# Tuning an antibody Fv against SoxS

The target is the regulatory protein SoxS from Alphaproteobacteria: MLRAFFFMAATAFPVSALADTRLLMAEEDGCYWCAKWDAEISHIYPKTAEGRTAPLERFDLRGPQPDYQFSKRVAFTPTFLLIENGKEVGRIEGYPGEDFFWPLLGELFSRAGISLDQGS

The starting binder is an antibody Fv: VH: EVQLVQSGAEVKKPGESLKISCKGSGYSSTHPVFGWVRQMPGKGLEWMGDIYPEYDLATYSEKFKVQVTISADKSISTAYLQWSSLKASDTAMYYCARQPDFEDDDLGDSYAYWGQGTLVTVSS VL: DIVMTQTPLSLSVTPGQPASISCRSSQSLLQSGLGDELHWYLQKPGQSPQLLIYKVSNRASGVPDRFSGSGSGTDFTLKISRVEAEDVGVYYCSQHKSRPITFGQGTKVEIK

This is the structural model for those sequences.
């Protein structure tokens, strides 16, 4: 006696898993431009669409390296690396000031196809 | 030793275009920011804008934003200042200046290095 | 824009005598964790500007110790303890805290 089983075709709904997106900051002691970024940006960054989308993660260039896939060696400080799901999708080498930083970061998100968290 | 060498003096007529250059040398693998500073005859220094050549991204003083274009060619370490249509009031000395390498933490964000200047004379 | 105001605009000094130049900014130049973003430049006759003092009080390479800078916030001073003939030129203070970078009007130092 054969029973017919309905197999529900699992339509592959796009799994709306939040991408694990981070902005890494390579830093080191005595780095003037790292300190400049901290003075100008660090206190506002988590309150921005960029900061909500890619929370900051710091690492010391001379210390233990994070386990991410970098496109090339991180050679100096500061270096900012946009990471999506453990892989570098773009970087900004150096911090020449806030008027350069925001357009450069915006370009990284745009080229990577990452939509910003506008908040509410 | 860091050096900034600018293109030579220019004598132009109103309405002509012009592009002057500033070539840097003697710095490490860092990504220097170049600034442009105007000095009108008998006057002080005026910041025009700057450029981050690594990403070809410029910022401008509001006064100069529509008057000039700042650009760079990172492959030859050269920054440019360009006018599409010169005016007699553009007669001035133009300096390029450069921030220290990002690894040179002692000098901060100062203009540690200056070019020799390019005299631009615009007259009919 | 941060306005930089220098006084005096001109100084005539007997050789060997001190000189003092004041620079005032319209806004605080203090950057948390970095100090004040104030620099001094010297433009000798017929020459390009050169960095003289950076971050208020630090002498650039090759600058004699008769030059000193001081101040904080909005009020800054450049001093020359004994003026020499080679010190003639125009002195500019400049703030690099925020774009646009702005300069004082300059102080012309001459020998009497």
């Amino acid at each position: 006696m054969l029973r017919a089983f309905f197999f529900m075709a699992a339509t592959a709904f796009p799994v709306s898993a939040l991408a694990d997106t981070r902005l890494l900051m390579a830093e080191e002691d005595g780095c003037y431009w790292c300190a400049k970024w901290d003075a100008e940006i660090s206190h506002i960054y988590p309150k921005t669409a960029e900061g909500r989308t890619a929370p900051l993660e710091r690492f010391d260039l001379r210390g233990p390296q994070p386990d991410y896939q970098f496109s090339k060696r991180v050679a100096f400080t500061p270096t900012f690396l946009l990471i999506e799901n453990g892989k570098e999708v773009g970087r900004i080498e150096g911090y020449p000031g806030e008027d350069f930083f925001w357009p450069l970061l915006g370009e990284l998100f745009s080229r990577a196809g990452i939509s910003l968290d506008q908040g509410s | 030793e860091v050096q900034l060498v600018q293109s030579g003096a220019e004598v132009k007529k109103p309405g002509e275009s012009l592009k002057i250059s500033c070539k840097g040398s003697g710095y490490s693998s860092t990504h220097p920011v170049f600034g442009w500073v105007r000095q009108m005859p008998g006057k002080g220094l005026e910041w025009m804008g700057d450029i981050y050549p690594e990403y070809d991204l410029a910022t401008y003083s509001e006064k100069f934003k529509v008057q000039v274009t700042i650009s760079a060619d990172k492959s030859i370490s050269t920054a440019y200042l360009q006018w599409s249509s010169l005016k007699a009031s553009d007669t001035a000395m133009y300096y390029c200046a450069r921030q220290p390498d990002f690894e040179d933490d002692d000098l901060g964000d100062s203009y540690a290095y200056w070019g020799q200047g390019t005299l631009v004379t615009v007259s009919s | 824009d941060i306005v930089m105001t220098q006084t005096p605009l001109s100084l005539s000094v007997t050789p060997g005598q001190p000189a003092s130049i004041s620079c005032r900014s319209s806004q605080s130049l203090l950057q948390s964790g970095l100090g004040d973003e104030l620099h001094w430049y010297l433009q000798k006759p017929g020459q390009s500007p050169q960095l003289l003092i950076y971050k208020v009080s630090n002498r650039a390479s090759g600058v004699p110790d008769r030059f000193s800078g001081s101040g904080s916030g909005t009020d800054f001073t450049l001093k020359i303890s004994r003026v020499e003939a080679e010190d003639v030129g125009v002195y500019y203070c400049s703030q690099h805290k925020s774009r646009p970078i702005t300069f004082g009007q300059g102080t012309k130092v001459e020998i009497k």

Numbering runs sequentially along each chain and follows no antibody scheme. Binder residues carry VH or VL, and residues without a chain label belong to SoxS. All structures and binding effects here are computed predictions, and none has been measured.

The site has two helical flanks. One presents the aromatic Y32 and W33, followed by A35, K36, A39 and E40, and faces CDR-H3 and CDR-L1. The other presents D99 beside a hydrophobic patch of F100, P103 and L104, and faces CDR-H2 and CDR-L3. The strand from R91 to E93, the loop through P96 and a separate loop bearing F76 complete the surface.

Each mutant carries one swap and is compared with the design it is made from, the incumbent, meaning the best so far.

## 1. VL R99Y

With VL R99Y in place, the binder is predicted to bind SoxS far worse. The arginine, in CDR-L3, donates a hydrogen bond to the backbone of P96 and lies against D99 and F100. The tyrosine mutant cannot be placed reliably on the target, so there are no new contacts to read. A flexible, positive side chain plausibly suits this mix of carbonyl, carboxylate and aromatic ring better than a stiff, neutral one. The starting design remains the incumbent.

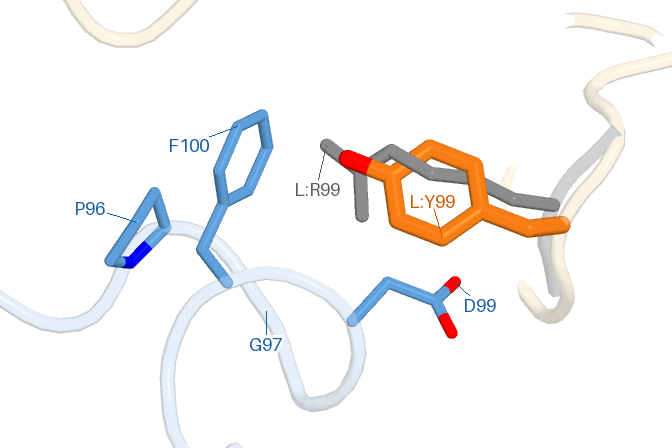
VL R99Y laid onto the incumbent's pose, with the old side chain in gray, the new one in orange and target residues P96, G97, D99 and F100 in blue. These views use one predicted model apiece and draw its polar contacts as dashes; the discussion ignores those that don't recur across predictions.

## 2. VH D105E

The swap is VH D105E, and predicted affinity worsens. In CDR-H3, the aspartate rests against Y32. Glutamate, a methylene longer, also touches C31 and hydrogen bonds to the Y32 backbone, but it brings its charge close to E28. Elsewhere, VL R99 loses its hydrogen bond to P96. My reading is that repulsion from E28 outweighs the added contacts. The aspartate stays.

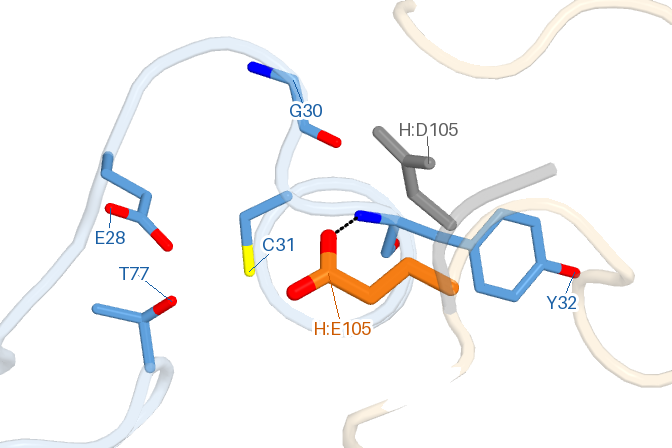
VH D105E with target residues E28, G30, C31, Y32 and T77.

## 3. VH Y52I

The computed verdict on VH Y52I is that it is detrimental. This CDR-H2 tyrosine hydrogen bonds to the backbone of E93 while packing against P96, F100 and L104. Isoleucine keeps only P96 and F100, and nearby VH Y55 also loses its bond to the E93 backbone.

There are compensations, since VH E54 no longer sits near the like charge of E93 and VL Q31 gains a hydrogen bond to K36. They appear too small to replace a side chain that both covers the hydrophobic patch and ties the loop to the strand, and the swap is dropped.

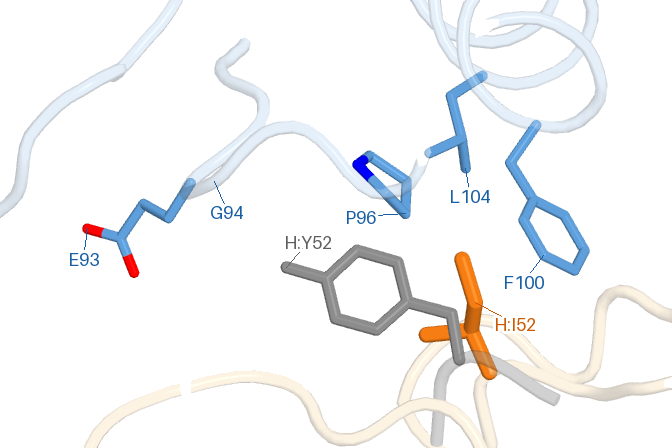
VH Y52I with target residues E93, G94, P96, F100 and L104.

## 4. VL Q31W

If the binder is given VL Q31W, it is expected to bind far worse. The glutamine in CDR-L1 touches A39 and hydrogen bonds to E40. Tryptophan lies against both residues but forms no such bond. Trading a polar partner of the carboxylate for a bulky ring is probably unfavorable, though this modest change in contacts does not fully explain so large a drop. The glutamine is kept.

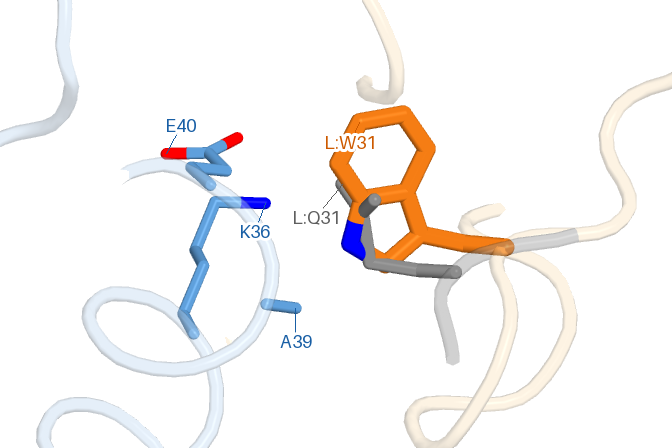
VL Q31W with target residues K36, A39 and E40.

## 5. VH G108Y

With VH G108Y in place, modelled binding is about the same. The CDR-H3 glycine only grazes Y32 and W33, whereas tyrosine makes proper contact with Y32. That target ring already has several binder residues around it, so another may add little. The incumbent is unchanged.

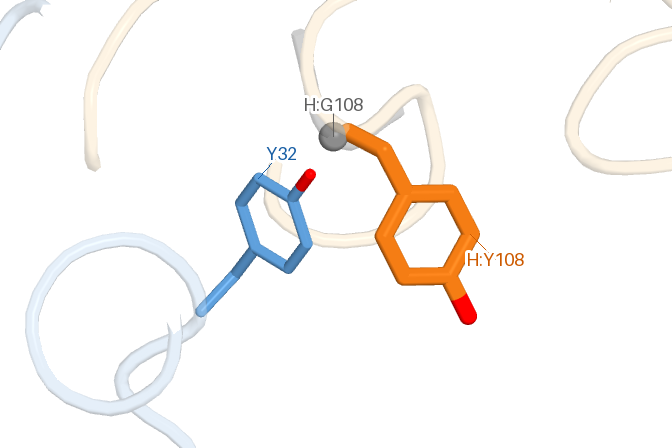
VH G108Y with target residue Y32.

## 6. VH E103G

For VH E103G, predicted affinity is roughly maintained. The glutamate, also in CDR-H3, leans on F76 and has no charged partner on the target. Glycine gives up that contact and merely brushes W33 and T77. A carboxylate side chain against a phenyl ring seems to contribute little, but removing it brings no clear gain, so it stays.

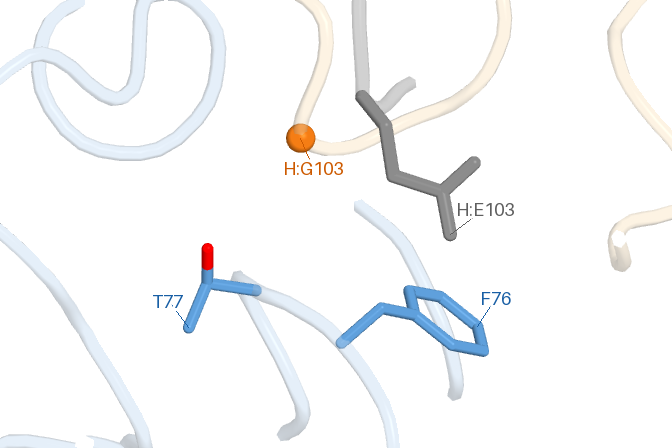
VH E103G with target residues F76 and T77.

## 7. VH L57Y

The VH L57Y swap comes out as beneficial in the prediction. Leucine at this CDR-H2 position sits on F100, P103 and L104, and tyrosine sits on the same residues. Elsewhere, VH Q99 loses contact with W33. With no new partner to explain the gain, I would infer a better fit: a broad ring can cover more of the patch, and aromatics pair well with both phenylalanine and proline. This mutant becomes the incumbent.

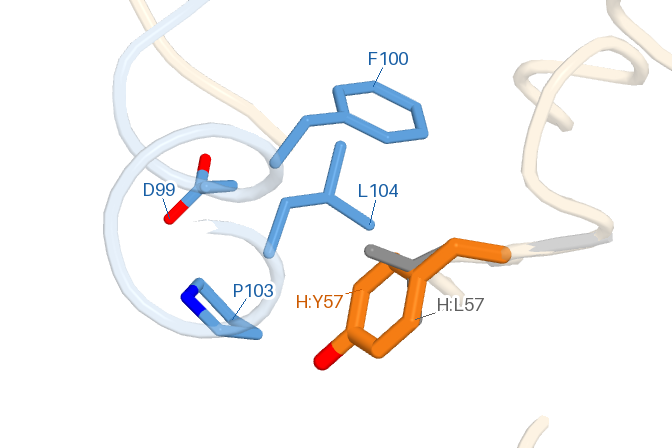
VH L57Y with target residues D99, F100, P103 and L104.

## 8. VL K97Y

Given VL K97Y, the binder is expected to bind much as before. The CDR-L3 lysine is at the margin of K36 and E40, and tyrosine finds no consistent contact with SoxS. The hydrogen bond from VL R99 to P96 also disappears without evident cost, which suggests that this bond alone does not account for the arginine's value. The swap is not carried forward.

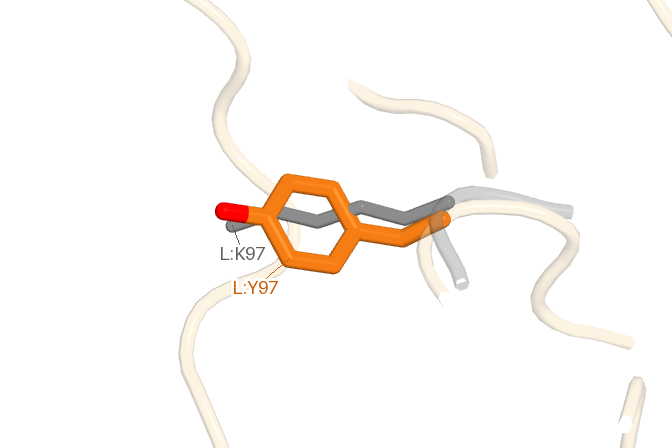
VL K97Y, with no target residue near enough to be drawn.

## 9. VH D109L

With VH D109L in place, the binder is predicted to bind worse. This CDR-H3 aspartate lies against W33 and forms a salt bridge with K36. Leucine touches both but cannot pair with the lysine's charge. The change spreads to CDR-L1, where VL E37 loses its own salt bridge to K36 and VL Q31 its hydrogen bond to E40. The aspartate therefore seems to support a polar network that hydrophobic packing cannot replace, and it is retained.

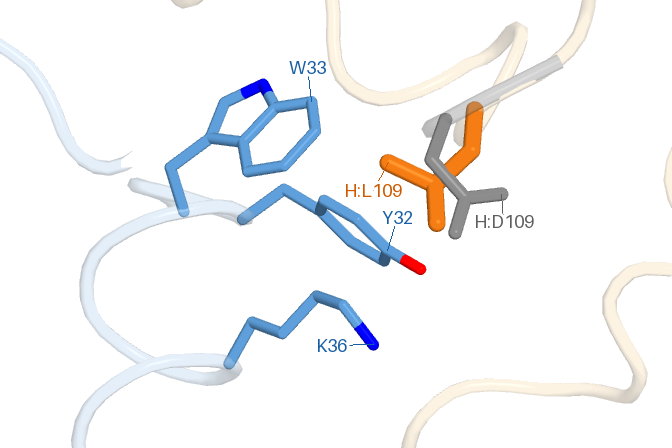
VH D109L with target residues Y32, W33 and K36.

## 10. VH D105G

The swap is VH D105G, and computed affinity holds about level. In the current incumbent, the aspartate contacts C31 and Y32 and hydrogen bonds to the Y32 backbone. Glycine only skims Y32 and W33. VH T30 picks up F76, while VH F102 loses its packing against P96 and VL R99 its bond to the same residue.

Since removing the side chain is tolerated and lengthening it is not, the trouble with glutamate probably lies in what it introduces near E28. The incumbent stands.

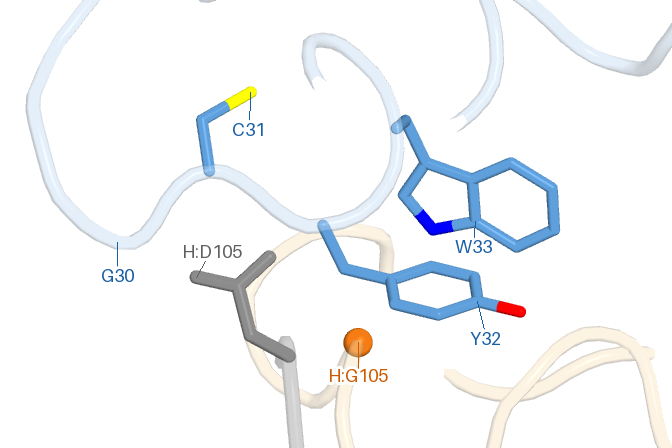
VH D105G with target residues G30, C31, Y32 and W33.

## 11. VL R99L

The prediction for VL R99L is strongly detrimental. The arginine's contacts with P96, D99 and F100 cannot be compared with those of leucine, because this mutant yields no trustworthy bound arrangement. An aromatic and an aliphatic replacement now fare alike, suggesting that hydrophobic bulk near F100 is not enough and that the position needs arginine's charge, reach or both. The arginine stays.

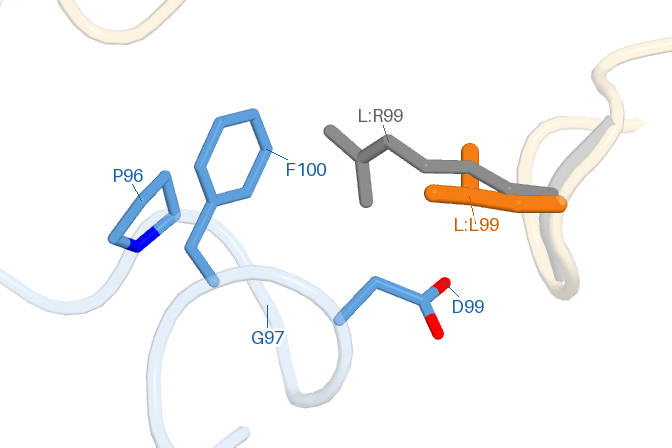
VL R99L laid onto the incumbent's pose, with target residues P96, G97, D99 and F100.

## 12. VL L34F

If the binder receives VL L34F, it is expected to bind about as well. The CDR-L1 leucine nestles against Y32, A35 and K36, and phenylalanine keeps these while extending along the helix to A39. Either hydrophobic side chain apparently covers this surface adequately, and the leucine remains.

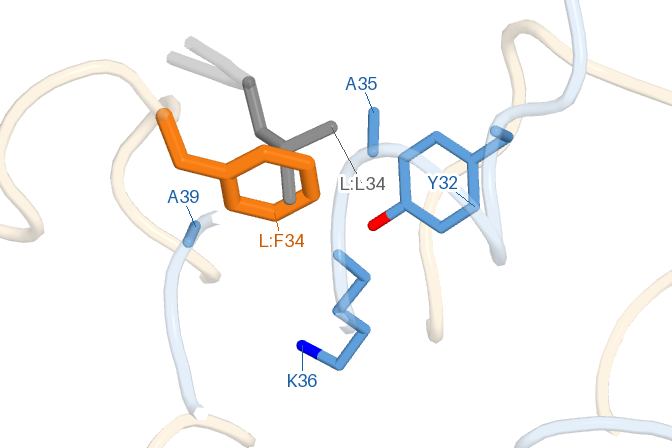
VL L34F with target residues Y32, A35, K36 and A39.

## 13. VL S32T

With VL S32T in place, predicted binding is essentially unchanged. Serine and threonine at this CDR-L1 position both make only glancing contact with A39, so the added methyl group presumably has little to engage. The incumbent keeps its serine.

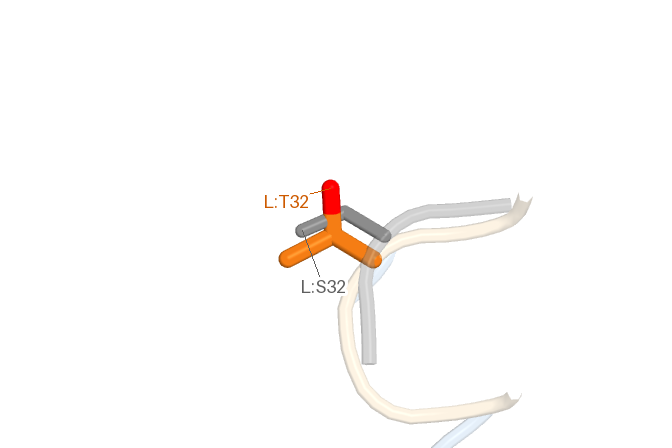
VL S32T, with no target residue near enough to be drawn.

## 14. VH D50G

For VH D50G, predicted affinity improves. The aspartate at the start of CDR-H2 presses against F100, which glycine hardly reaches. Around it the interface adjusts: VH T59 gains a hydrogen bond to D99, VH Q99 recovers W33, and the backbone of VL H96 bonds to K36, although VH Y52 lets go of L104.

Burying a carboxylate against a phenyl ring, in the neighborhood of the acidic D99, is likely to be costly. Removing it may relieve that cost and give the surrounding loops room to settle. This mutant, which also carries VH L57Y, becomes the incumbent.

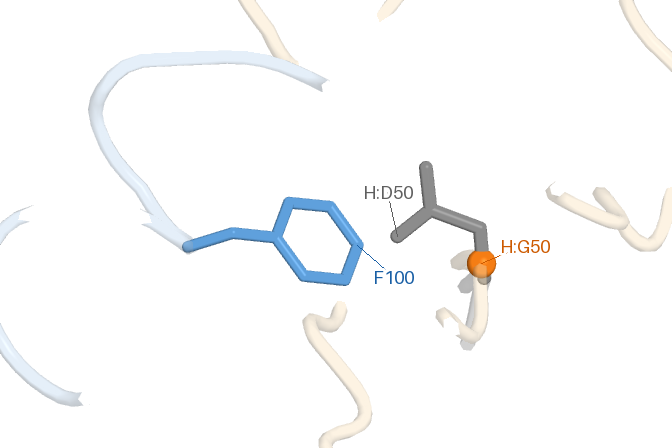
VH D50G with target residue F100.

## 15. VH D109R

The computed verdict on VH D109R is unfavorable. Here the aspartate contacts Y32 and W33, hydrogen bonds to Y32 and pairs with K36. Arginine keeps W33 and reaches E40 for a new salt bridge, but it sets a positive charge beside K36. Packing is also lost between VH V33 and P96, VH Q99 and W33, and VH E103 and F76. Together with the leucine mutant, this points to a need for negative charge opposite K36. The swap is discarded.

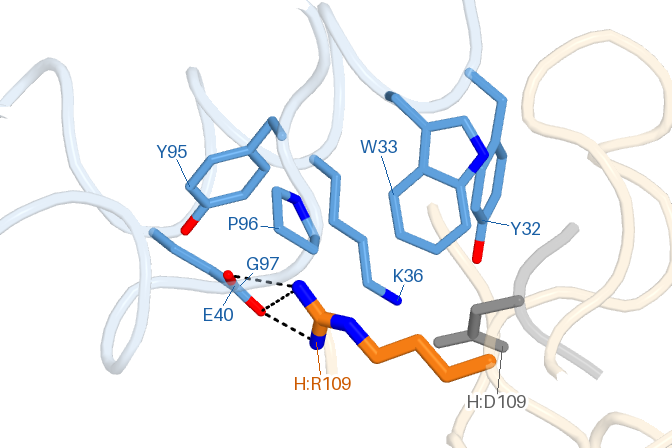
VH D109R with target residues including Y32, W33, K36 and E40.

## 16. VH G50Y

Given VH G50Y, the binder is expected to bind far worse. Where glycine leaves space beside F100, tyrosine packs against D99 and F100 and hydrogen bonds to D99. VH T30, VH V33 and VH Y52 gain contact with F76, F100 and L104 respectively, but VH H31 loses its hold on F76 and E93, including a hydrogen bond to the latter.

The contacts alone do not explain a drop this large. I suspect the ring crowds the interface and shifts CDR-H1, which would fit glycine outperforming both aspartate and tyrosine. Glycine is kept.

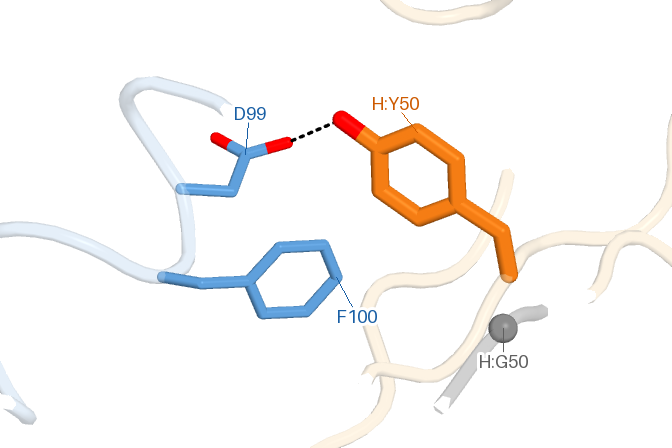
VH G50Y with target residues D99 and F100.

## 17. VH Y57N

With VH Y57N in place, modelled binding is worse. Asparagine still touches F100 and L104 but loses the tyrosine's contact with P103, and VH Y55 loses its hydrogen bond to the R91 backbone. A small polar amide is probably a poor cover for this hydrophobic patch. Tyrosine, now favored over both leucine and asparagine, stays.

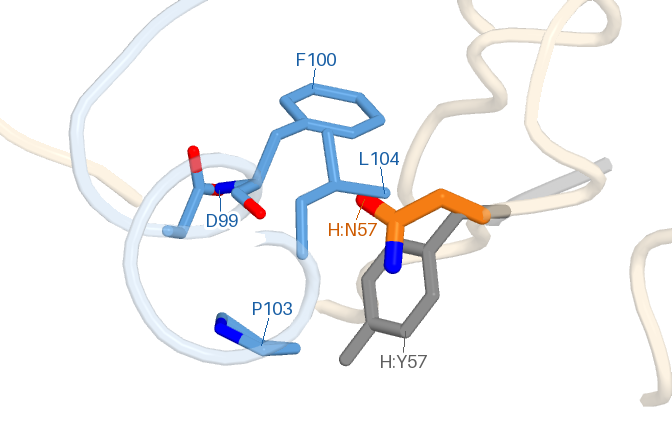
VH Y57N with target residues D99, F100, P103 and L104.

## The resulting design

The best design overall carries VH D50G and VH L57Y: VH: EVQLVQSGAEVKKPGESLKISCKGSGYSSTHPVFGWVRQMPGKGLEWMGGIYPEYDYATYSEKFKVQVTISADKSISTAYLQWSSLKASDTAMYYCARQPDFEDDDLGDSYAYWGQGTLVTVSS VL: DIVMTQTPLSLSVTPGQPASISCRSSQSLLQSGLGDELHWYLQKPGQSPQLLIYKVSNRASGVPDRFSGSGSGTDFTLKISRVEAEDVGVYYCSQHKSRPITFGQGTKVEIK

It is predicted to bind better than the starting Fv, with moderate confidence in the modelled interface.

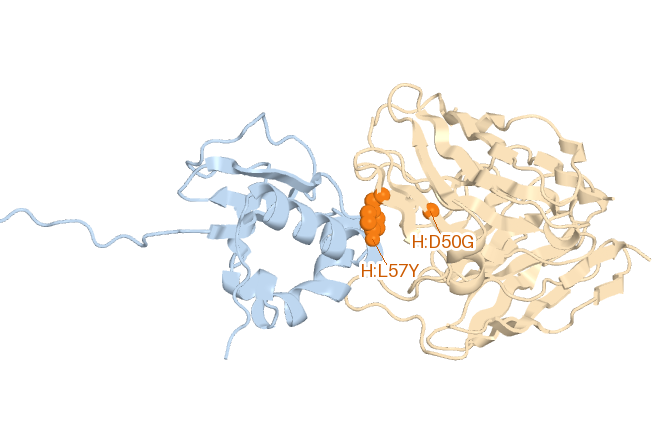
The whole final complex, with SoxS in pale blue, the binder in pale orange and the changes from the start, VH D50G and VH L57Y, as orange spheres.

## What SoxS wants from a binder

Around F100, the predictions favor broad aromatic cover with room beside it. That means tyrosine at VH 57 over F100, P103 and L104, tyrosine at VH 52 linking the patch to the E93 backbone, and glycine at VH 50. They strongly favor arginine at VL 99, which in the final model forms a salt bridge with the target's D99.

On the other flank they favor polar partners, with aspartate at VH 109 opposite K36 and glutamine at VL 31 near A39 and E40. VH Y55, VH F102 and VL E37 also contact the target extensively, though no swap tests them. VL 34 accepts leucine or phenylalanine, and the swaps tried at VH 103, VH 108, VL 32 and VL 97 make little difference.

The predictions argue against an acid or a large ring at VH 50, smaller side chains at VH 52 and VH 57, and tyrosine or leucine at VL 99. They also disfavor tryptophan at VL 31, a longer acid reaching from VH 105 toward E28, and a hydrophobic or positive residue at VH 109, even when the replacement makes new contacts of its own.